The binder, a nanobody, covers the C-terminal end of a bacterial RuvB C-terminal winged helix domain-containing protein. This surface runs from a helix into a mostly looped tail, where polar and charged side chains mingle with prolines and a hydrophobic tip.

Target sequence: MLEIDKKGLDSMDRKIIQAITHKFGGGPVGLKTLAMVVSEEPDTIEEVYEPYLIREGLINRTPKGRIATTLLYEYLNETPPPSLQQKLGF

Starting nanobody: DVQLVESGGGLVQPGGSLRLSCAASGRTSDIYAMGWFRQAPGKAREFVVAIYAKDKTYDAVSLEGRFTISRDNAKNTVYLQINSLRPEDTAVYYCASTNGPVYGPRLYESEYSYWGQGTLVTVSS

Computed backbone of the complex, before any changes:
């Protein structure tokens, strides 16, 4: 297990990452849908919470919405979904 | 289908080291993880270590880091390095591979579709 020395996630940070990973399978999930699930205003999520999560490499914005990264699954000590897994490469 | 062949088992003294090999052949392109398990006499088979996502590894905490998995990309082979051998490490060691992505914890036998026949490691003074 990697210990991420970027700890500082508050309860809303945790709600956001857990929604993306557990409710939306790692994404993509749109801002409005994410905001509804975590009971927060879309602008607050986009302007207050997401910049830190993106800067720390835990989520990314894509044209189709927000996605979790493999680093986020490592932080949570969870198996990523098949779409994020790599073959061994034999 | 995938065929796995373990080798390198044998008799070793306590405190010694041993390297096991697992050669994979057949349809290896869909392997997402490979792992080592072991089964001591009269006990259930248990997880030792796995490799996934090219070079990431996950090992059983109870084994205190004495077991290291590695791979040789050119030979479709994974290795198990066993250090500081103890009598309780005596077991048949099995290599296992996935068929496609992993859906649960890599320590679960149910995630692995293909298994070798095993190689015996005996640790005695």

Residues are numbered sequentially along each chain, not by an antibody scheme. All structures and outcomes here are computed predictions, and none is a laboratory measurement.

At the start, the binder's CDR1 lies along the target's tail from Gln85 to Phe90, helped by nearby framework residues. CDR2 reaches target Glu74 and Leu88, while CDR3 meets target Thr79, Pro82 and Gln85. Each trial mutates the best design so far, called the reference, and is compared with it.

## Trial 1: positions 29 and 104

The mutations p.Ser29Ala in CDR1 and p.Gly104Ile in CDR3 together rank lower than the starting design. Binder Ser29 only grazes target Lys87, whereas Gly104 makes a backbone hydrogen bond to target Thr79. The variant cannot be placed on the target with confidence. A branched side chain could crowd the space around the glycine or restrict its backbone, but the two mutations cannot be judged separately. Neither is kept.

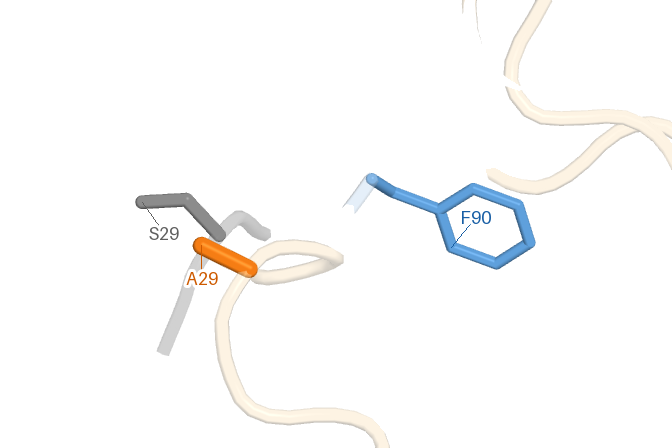
The p.Ser29Ala site with target Phe90, showing the old side chain in gray, the new one in orange and the target in blue. In every panel, a dashed line is a polar contact in that particular model; the description keeps to bonds found in a majority of the models.

## Trial 2: position 32

With p.Tyr32Thr in CDR1, the nanobody is predicted to bind more weakly. The tyrosine rests against target Gln85, Gln86 and Lys87, and its replacement leaves no reliable model of the complex. A broad ring can cover the aliphatic parts of such long polar side chains, while threonine is probably too short to span them. Tyr32 stays.

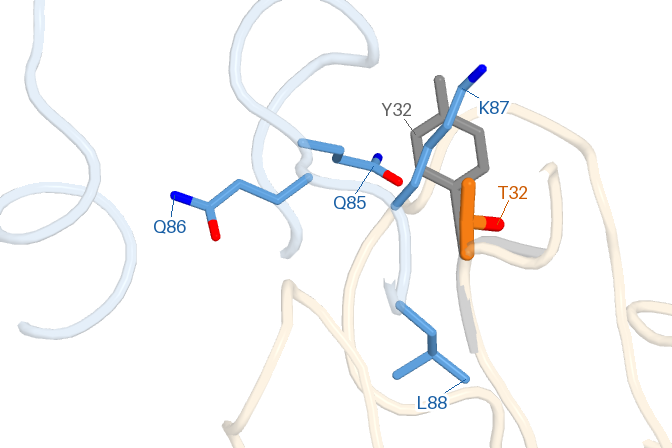
The p.Tyr32Thr variant laid onto the reference pose, beside target Gln85, Gln86, Lys87 and Leu88.

## Trial 3: position 102

Predicted binding is reduced by p.Val102Ala in CDR3. Binder Val102 sits against target Thr79 and hydrogen-bonds through its backbone to target Gln85. With alanine, the binding mode becomes uncertain. Alanine could in principle make the same backbone bond, so the missing methyl groups may matter for packing or for holding the loop in shape. The mutation is dropped.

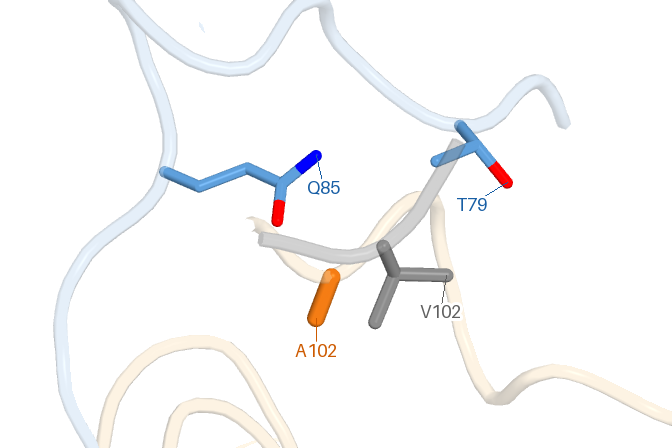
The p.Val102Ala variant laid onto the reference pose, with target Thr79 and Gln85.

## Trial 4: position 102

The mutation p.Val102Trp is predicted to destabilize the complex. Again no dependable pose replaces the one in which valine engages target Thr79 and Gln85. With both a smaller and a much larger side chain faring worse, the site seems to call for something near valine's size and shape. The starting design remains the reference.

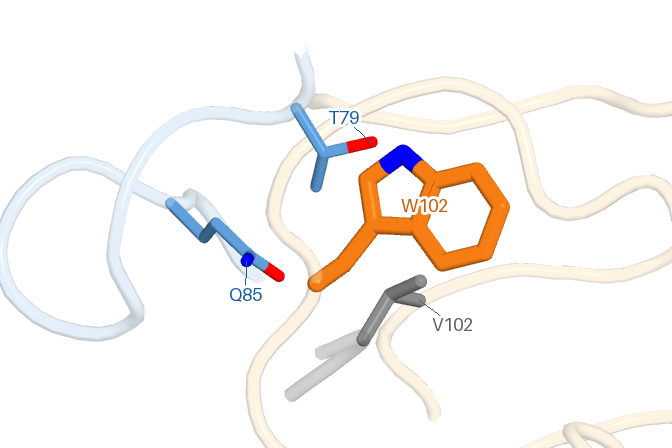
The p.Val102Trp variant superimposed on the reference pose, with target Thr79 and Gln85.

## Trial 5: position 52

In CDR2, p.Tyr52Leu ranks lower and is discarded. Binder Tyr52 has only a marginal contact with target Leu88, yet the leucine variant has no well-defined position on the target. So faint a contact does not explain the result. Leucine, branched and entirely nonpolar, may suit the surrounding loop poorly.

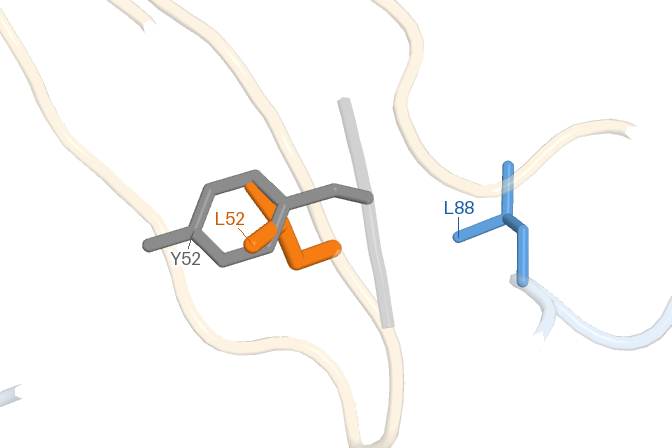
The p.Tyr52Leu site and target Leu88.

## Trial 6: positions 33 and 56

Carrying p.Ala33Trp in CDR1 and p.Lys56Arg in CDR2, the nanobody is predicted to bind more tightly. Binder Ala33 scarcely reaches target Leu88, but Trp33 packs against target Thr79, Pro80 and Gln85 and hydrogen-bonds to Gln85. Its indole offers both a flat face, well suited to proline, and a hydrogen-bond donor. Arg56 preserves the lysine's salt bridge with target Glu74 and adds a hydrogen bond to target Thr70, as its wider guanidinium group allows.

Nearby, binder Tyr52 now packs against and hydrogen-bonds to Glu74, and binder Tyr58 bonds to the backbone of target Asn77. Binder Ile31 loses touch with target Phe90. Either mutation could account for the gain, and both enter the new reference.

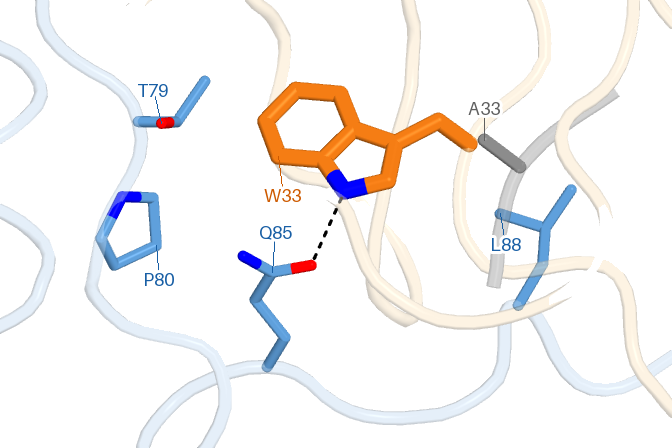
The p.Ala33Trp site with target Thr79, Pro80, Gln85 and Leu88.

## Trial 7: position 59

Predicted binding is essentially unchanged by p.Asp59Ser in CDR2. Neither the aspartate nor the serine makes a lasting contact with the target, so the negative charge appears to matter little in this design. The reference keeps Asp59.

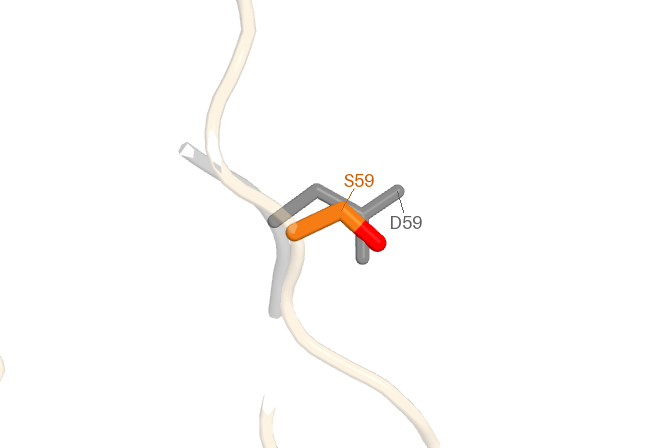
The p.Asp59Ser site, with no target residue near enough to be drawn.

## Trial 8: position 51

The CDR2 mutation p.Ile51Gln ranks about level with the reference. Binder Ile51 packs against target Leu88, which the more polar glutamine only brushes. Binder Ile31 regains target Phe90, while binder Asn73 loses its packing on that residue and Tyr52 its packing on target Glu74. These changes may offset one another, or the isoleucine's contact may contribute little. The mutation is not adopted.

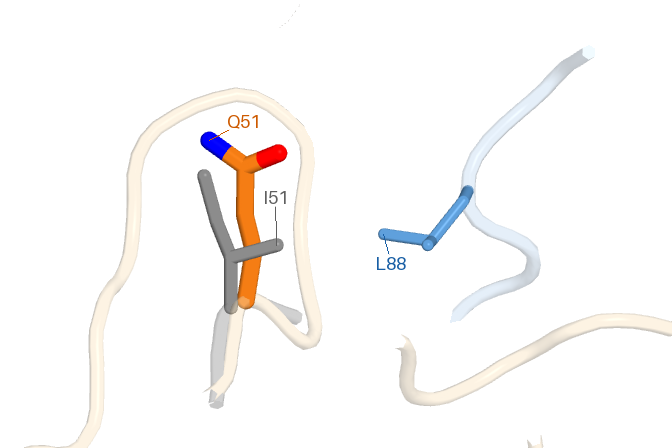
The p.Ile51Gln site and target Leu88.

## Trial 9: positions 32 and 106

Together, p.Tyr32Phe in CDR1 and p.Arg106Phe in CDR3 are predicted to destabilize the complex severely. In the reference, binder Tyr32 covers target Gln85 through Lys87, and Arg106 hydrogen-bonds to the backbone of target Asn77. No trustworthy pose emerges for the variant. Both mutations remove hydrogen-bonding groups beside a largely polar stretch of the target, a plausible cost that cannot be assigned to either alone. Both are set aside.

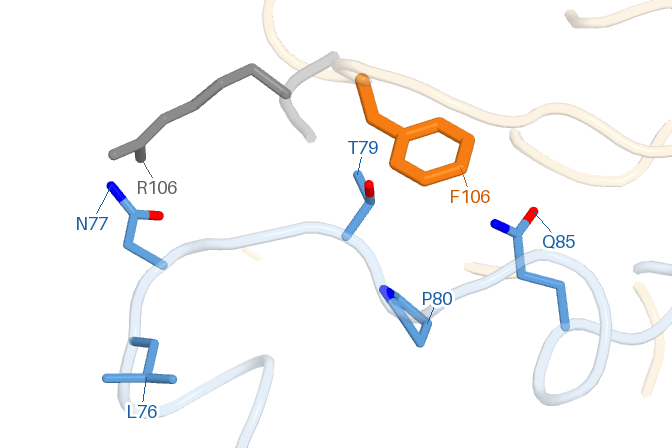
The p.Arg106Phe mutation laid onto the reference pose, near target Leu76, Asn77, Thr79, Pro80 and Gln85.

## Trial 10: position 52

Predicted binding is improved by p.Tyr52Thr, and this variant becomes the reference. The tyrosine's hydrogen bond and packing with target Glu74 disappear, and threonine only skims target Gln86 and Leu88. The gains lie further along CDR2: the backbones of binder Thr57 and Asp59 now hydrogen-bond to target Glu74 and Asn77, respectively, and Arg56 packs against target Thr70. Arg56 gives up its salt bridge with Glu74, and Tyr58 its bond to the Asn77 backbone.

A small polar residue may let CDR2 settle more closely against the target. The larger, nonpolar leucine brings no such benefit in trial 5, although that comparison uses a different reference.

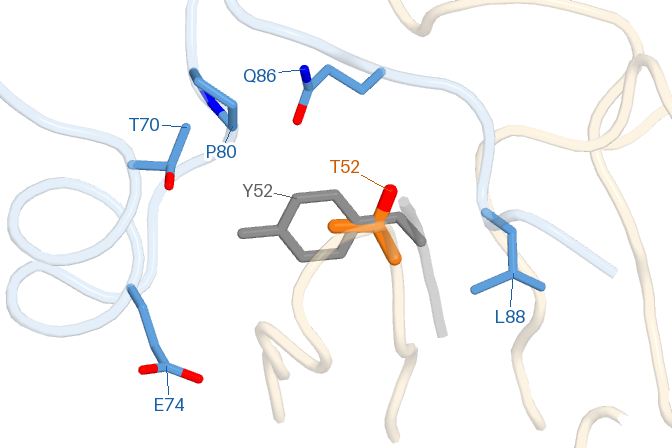
The p.Tyr52Thr site with target Thr70, Glu74, Pro80, Gln86 and Leu88.

## Trial 11: position 29

The variant with p.Ser29Asp in CDR1 is predicted to bind more weakly. Like serine, aspartate stays at the fringe of target Lys87, forming no salt bridge despite its charge. Binder Thr28 loses its packing on target Phe90, and binder Thr57 its backbone bond to target Glu74. The salt bridge from Arg56 to Glu74 returns but apparently does not compensate. An extra acid next to binder Asp30 may disturb the loop. Ser29 is retained.

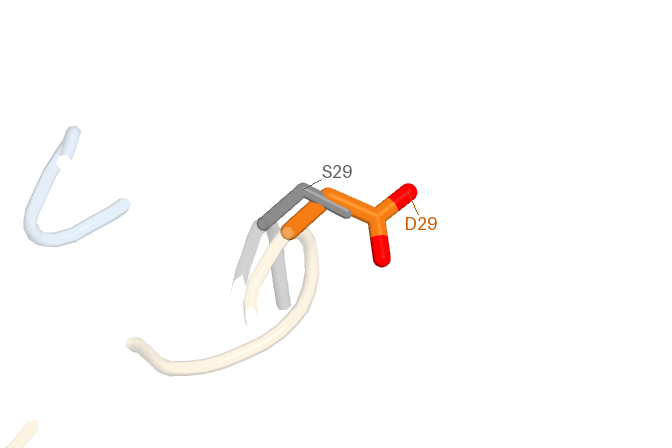
The p.Ser29Asp site, where no target residue lies close enough to be shown.

## Trial 12: position 101

In CDR3, p.Pro101Tyr ranks far lower. Tyrosine packs against target Pro82 and Gln85 just as proline does, and the one contact lost is the backbone hydrogen bond from binder Pro105 to target Thr79. That alone hardly explains so large a drop. Proline's ring restricts the backbone and may hold CDR3 in a useful shape, which tyrosine cannot enforce. The reference is unchanged.

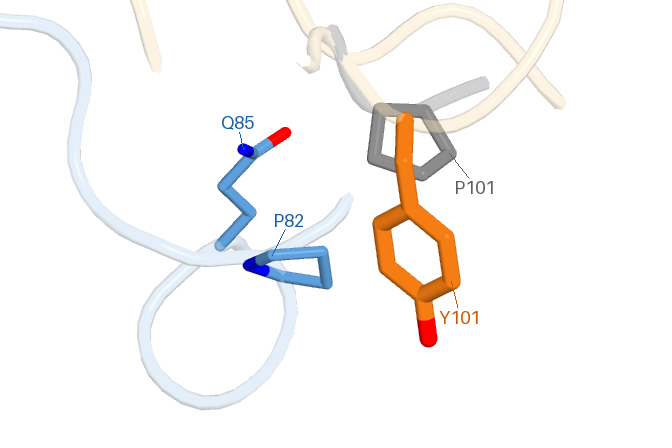
The p.Pro101Tyr site with target Pro82 and Gln85.

## Trial 13: position 106

The CDR3 mutation p.Arg106His is predicted to stabilize the complex and is carried forward. In the current reference, binder Arg106 makes only glancing contact with target Thr79. Histidine packs against target Glu78 and hydrogen-bonds to Thr79 through both its backbone and its side chain. Binder Tyr58 also gains packing on target Pro80.

In exchange, binder Gly104 and Pro105 lose their backbone bonds to Thr79, and Leu107 no longer rests on it. A compact ring that can hydrogen-bond seems to fit this loop better than a long, flexible arginine. The phenylalanine of trial 9 lacks that ability, though its effect is not isolated.

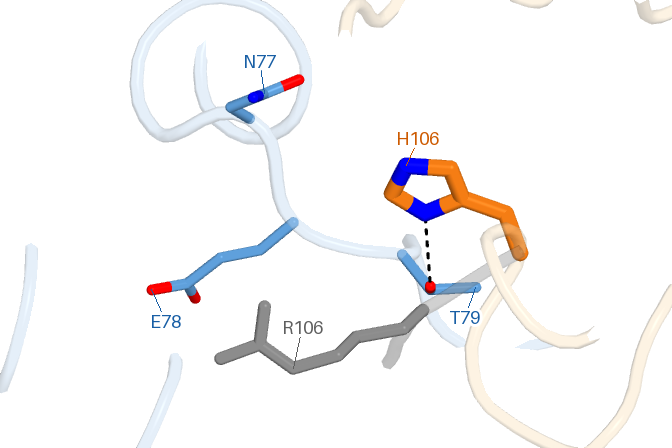
The p.Arg106His site with target Asn77, Glu78 and Thr79.

## Trial 14: position 56

Predicted binding is sharply reduced by p.Arg56Ile in CDR2. Binder Arg56 hydrogen-bonds to target Thr70 and lies along Thr70, Leu71 and Glu74 of the helix. With isoleucine, the complex has no convincing arrangement. Isoleucine lacks the reach and the charged tip that arginine and the original lysine share, which probably leaves this partly acidic patch without a suitable partner. Arg56 remains.

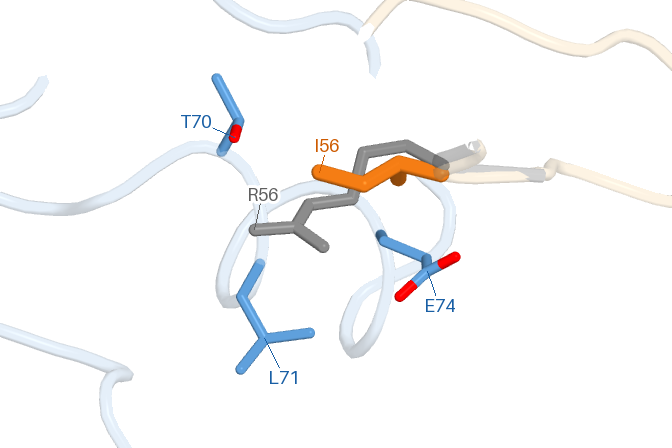
The p.Arg56Ile variant overlaid on the reference pose, with target Thr70, Leu71 and Glu74.

## Trial 15: position 104

With p.Gly104Ala in CDR3, the nanobody is predicted to bind much more weakly. Both glycine and alanine make only slight contact with target Thr79, but the neighborhood changes. Binder His106 loses its packing on target Glu78 and its backbone bond to Thr79, and binder Tyr58 leaves target Pro80. New packing of binder Pro105 against Thr79 does not make up for this. The loop may need a conformation or a close approach that only glycine permits, which would also fit the isoleucine result in trial 1. Gly104 is kept.

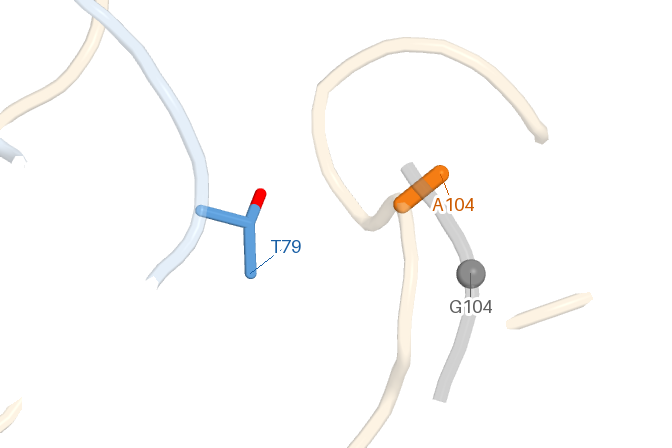
The p.Gly104Ala site and target Thr79.

## Trial 16: positions 30 and 58

The pair p.Asp30His in CDR1 and p.Tyr58Gly in CDR2 ranks much lower and is not retained. Binder Asp30 forms a salt bridge with target Lys87, whereas histidine finds no steady partner. Tyr58 spreads across target Glu74, Asn77 and Pro80, while glycine keeps only a trace of contact with Asn77. The nanobody shifts, Trp33 loses its packing on target Pro80 and Gln85, and Thr57 loses its backbone bond to Glu74. Removing either the charge pair or the aromatic surface could be responsible.

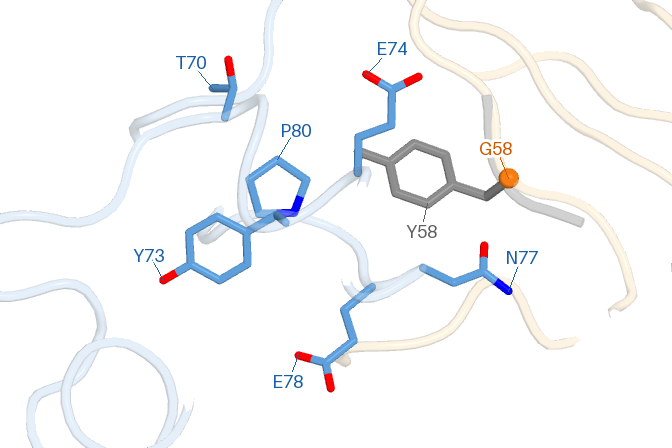
The p.Tyr58Gly site with target Thr70, Tyr73, Glu74, Asn77, Glu78 and Pro80.

## The final design

The best design overall is that of trial 13, combining p.Ala33Trp, p.Tyr52Thr, p.Lys56Arg and p.Arg106His. It ranks far higher than the start, and its interface is predicted with moderate confidence.

Final nanobody: DVQLVESGGGLVQPGGSLRLSCAASGRTSDIYWMGWFRQAPGKAREFVVAITAKDRTYDAVSLEGRFTISRDNAKNTVYLQINSLRPEDTAVYYCASTNGPVYGPHLYESEYSYWGQGTLVTVSS

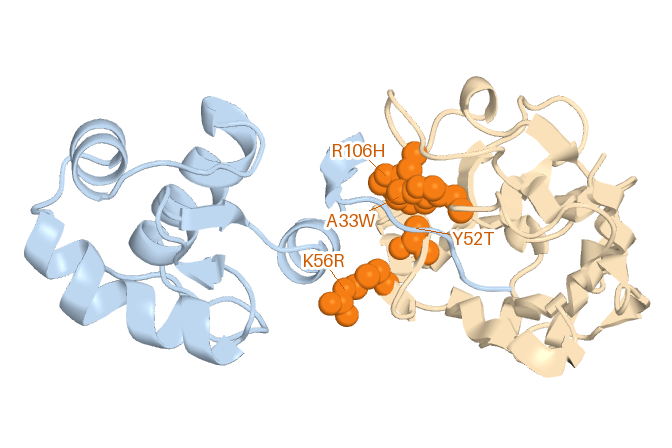
The whole final complex, with the target in pale blue, the binder in pale orange and the side chains that differ from the start as orange spheres.

## What the target wants from a binder

At the target's tip, the modelled interface surrounds Leu88 and Phe90 with nonpolar groups, including binder Ile31 and Met34. Ile31 also pairs backbone to backbone with Leu88, and framework Arg71 and Asn73 bond to the tail's main chain. These contacts are not directly tested. Beside them, the predictions favor tyrosine at binder position 32, over target Gln85 through Lys87.

Along the target's helix and the following loop, they favor a long, basic side chain at binder position 56 and a small polar threonine at 52, with CDR2 backbone bonds to target Glu74 and Asn77. Higher-ranking designs also have Trp33 and Tyr58 against target Pro80 and Asp30 opposite target Lys87, though the evidence for these comes only from paired mutations. In CDR3, the predictions favor rigid Pro101, medium-sized Val102, glycine at 104 and a hydrogen-bonding histidine at 106, facing target Glu78 and Thr79.

They disfavor adding a side chain at 104, greatly resizing 102, replacing Pro101 with tyrosine, shrinking 32, placing an acid at 29, and using leucine at 52 or isoleucine at 56. Positions 51 and 59 tolerate the substitutions tried. On this target, the predictions appear to reward loop shape and well-placed backbone hydrogen bonds more than the salt bridge to Glu74.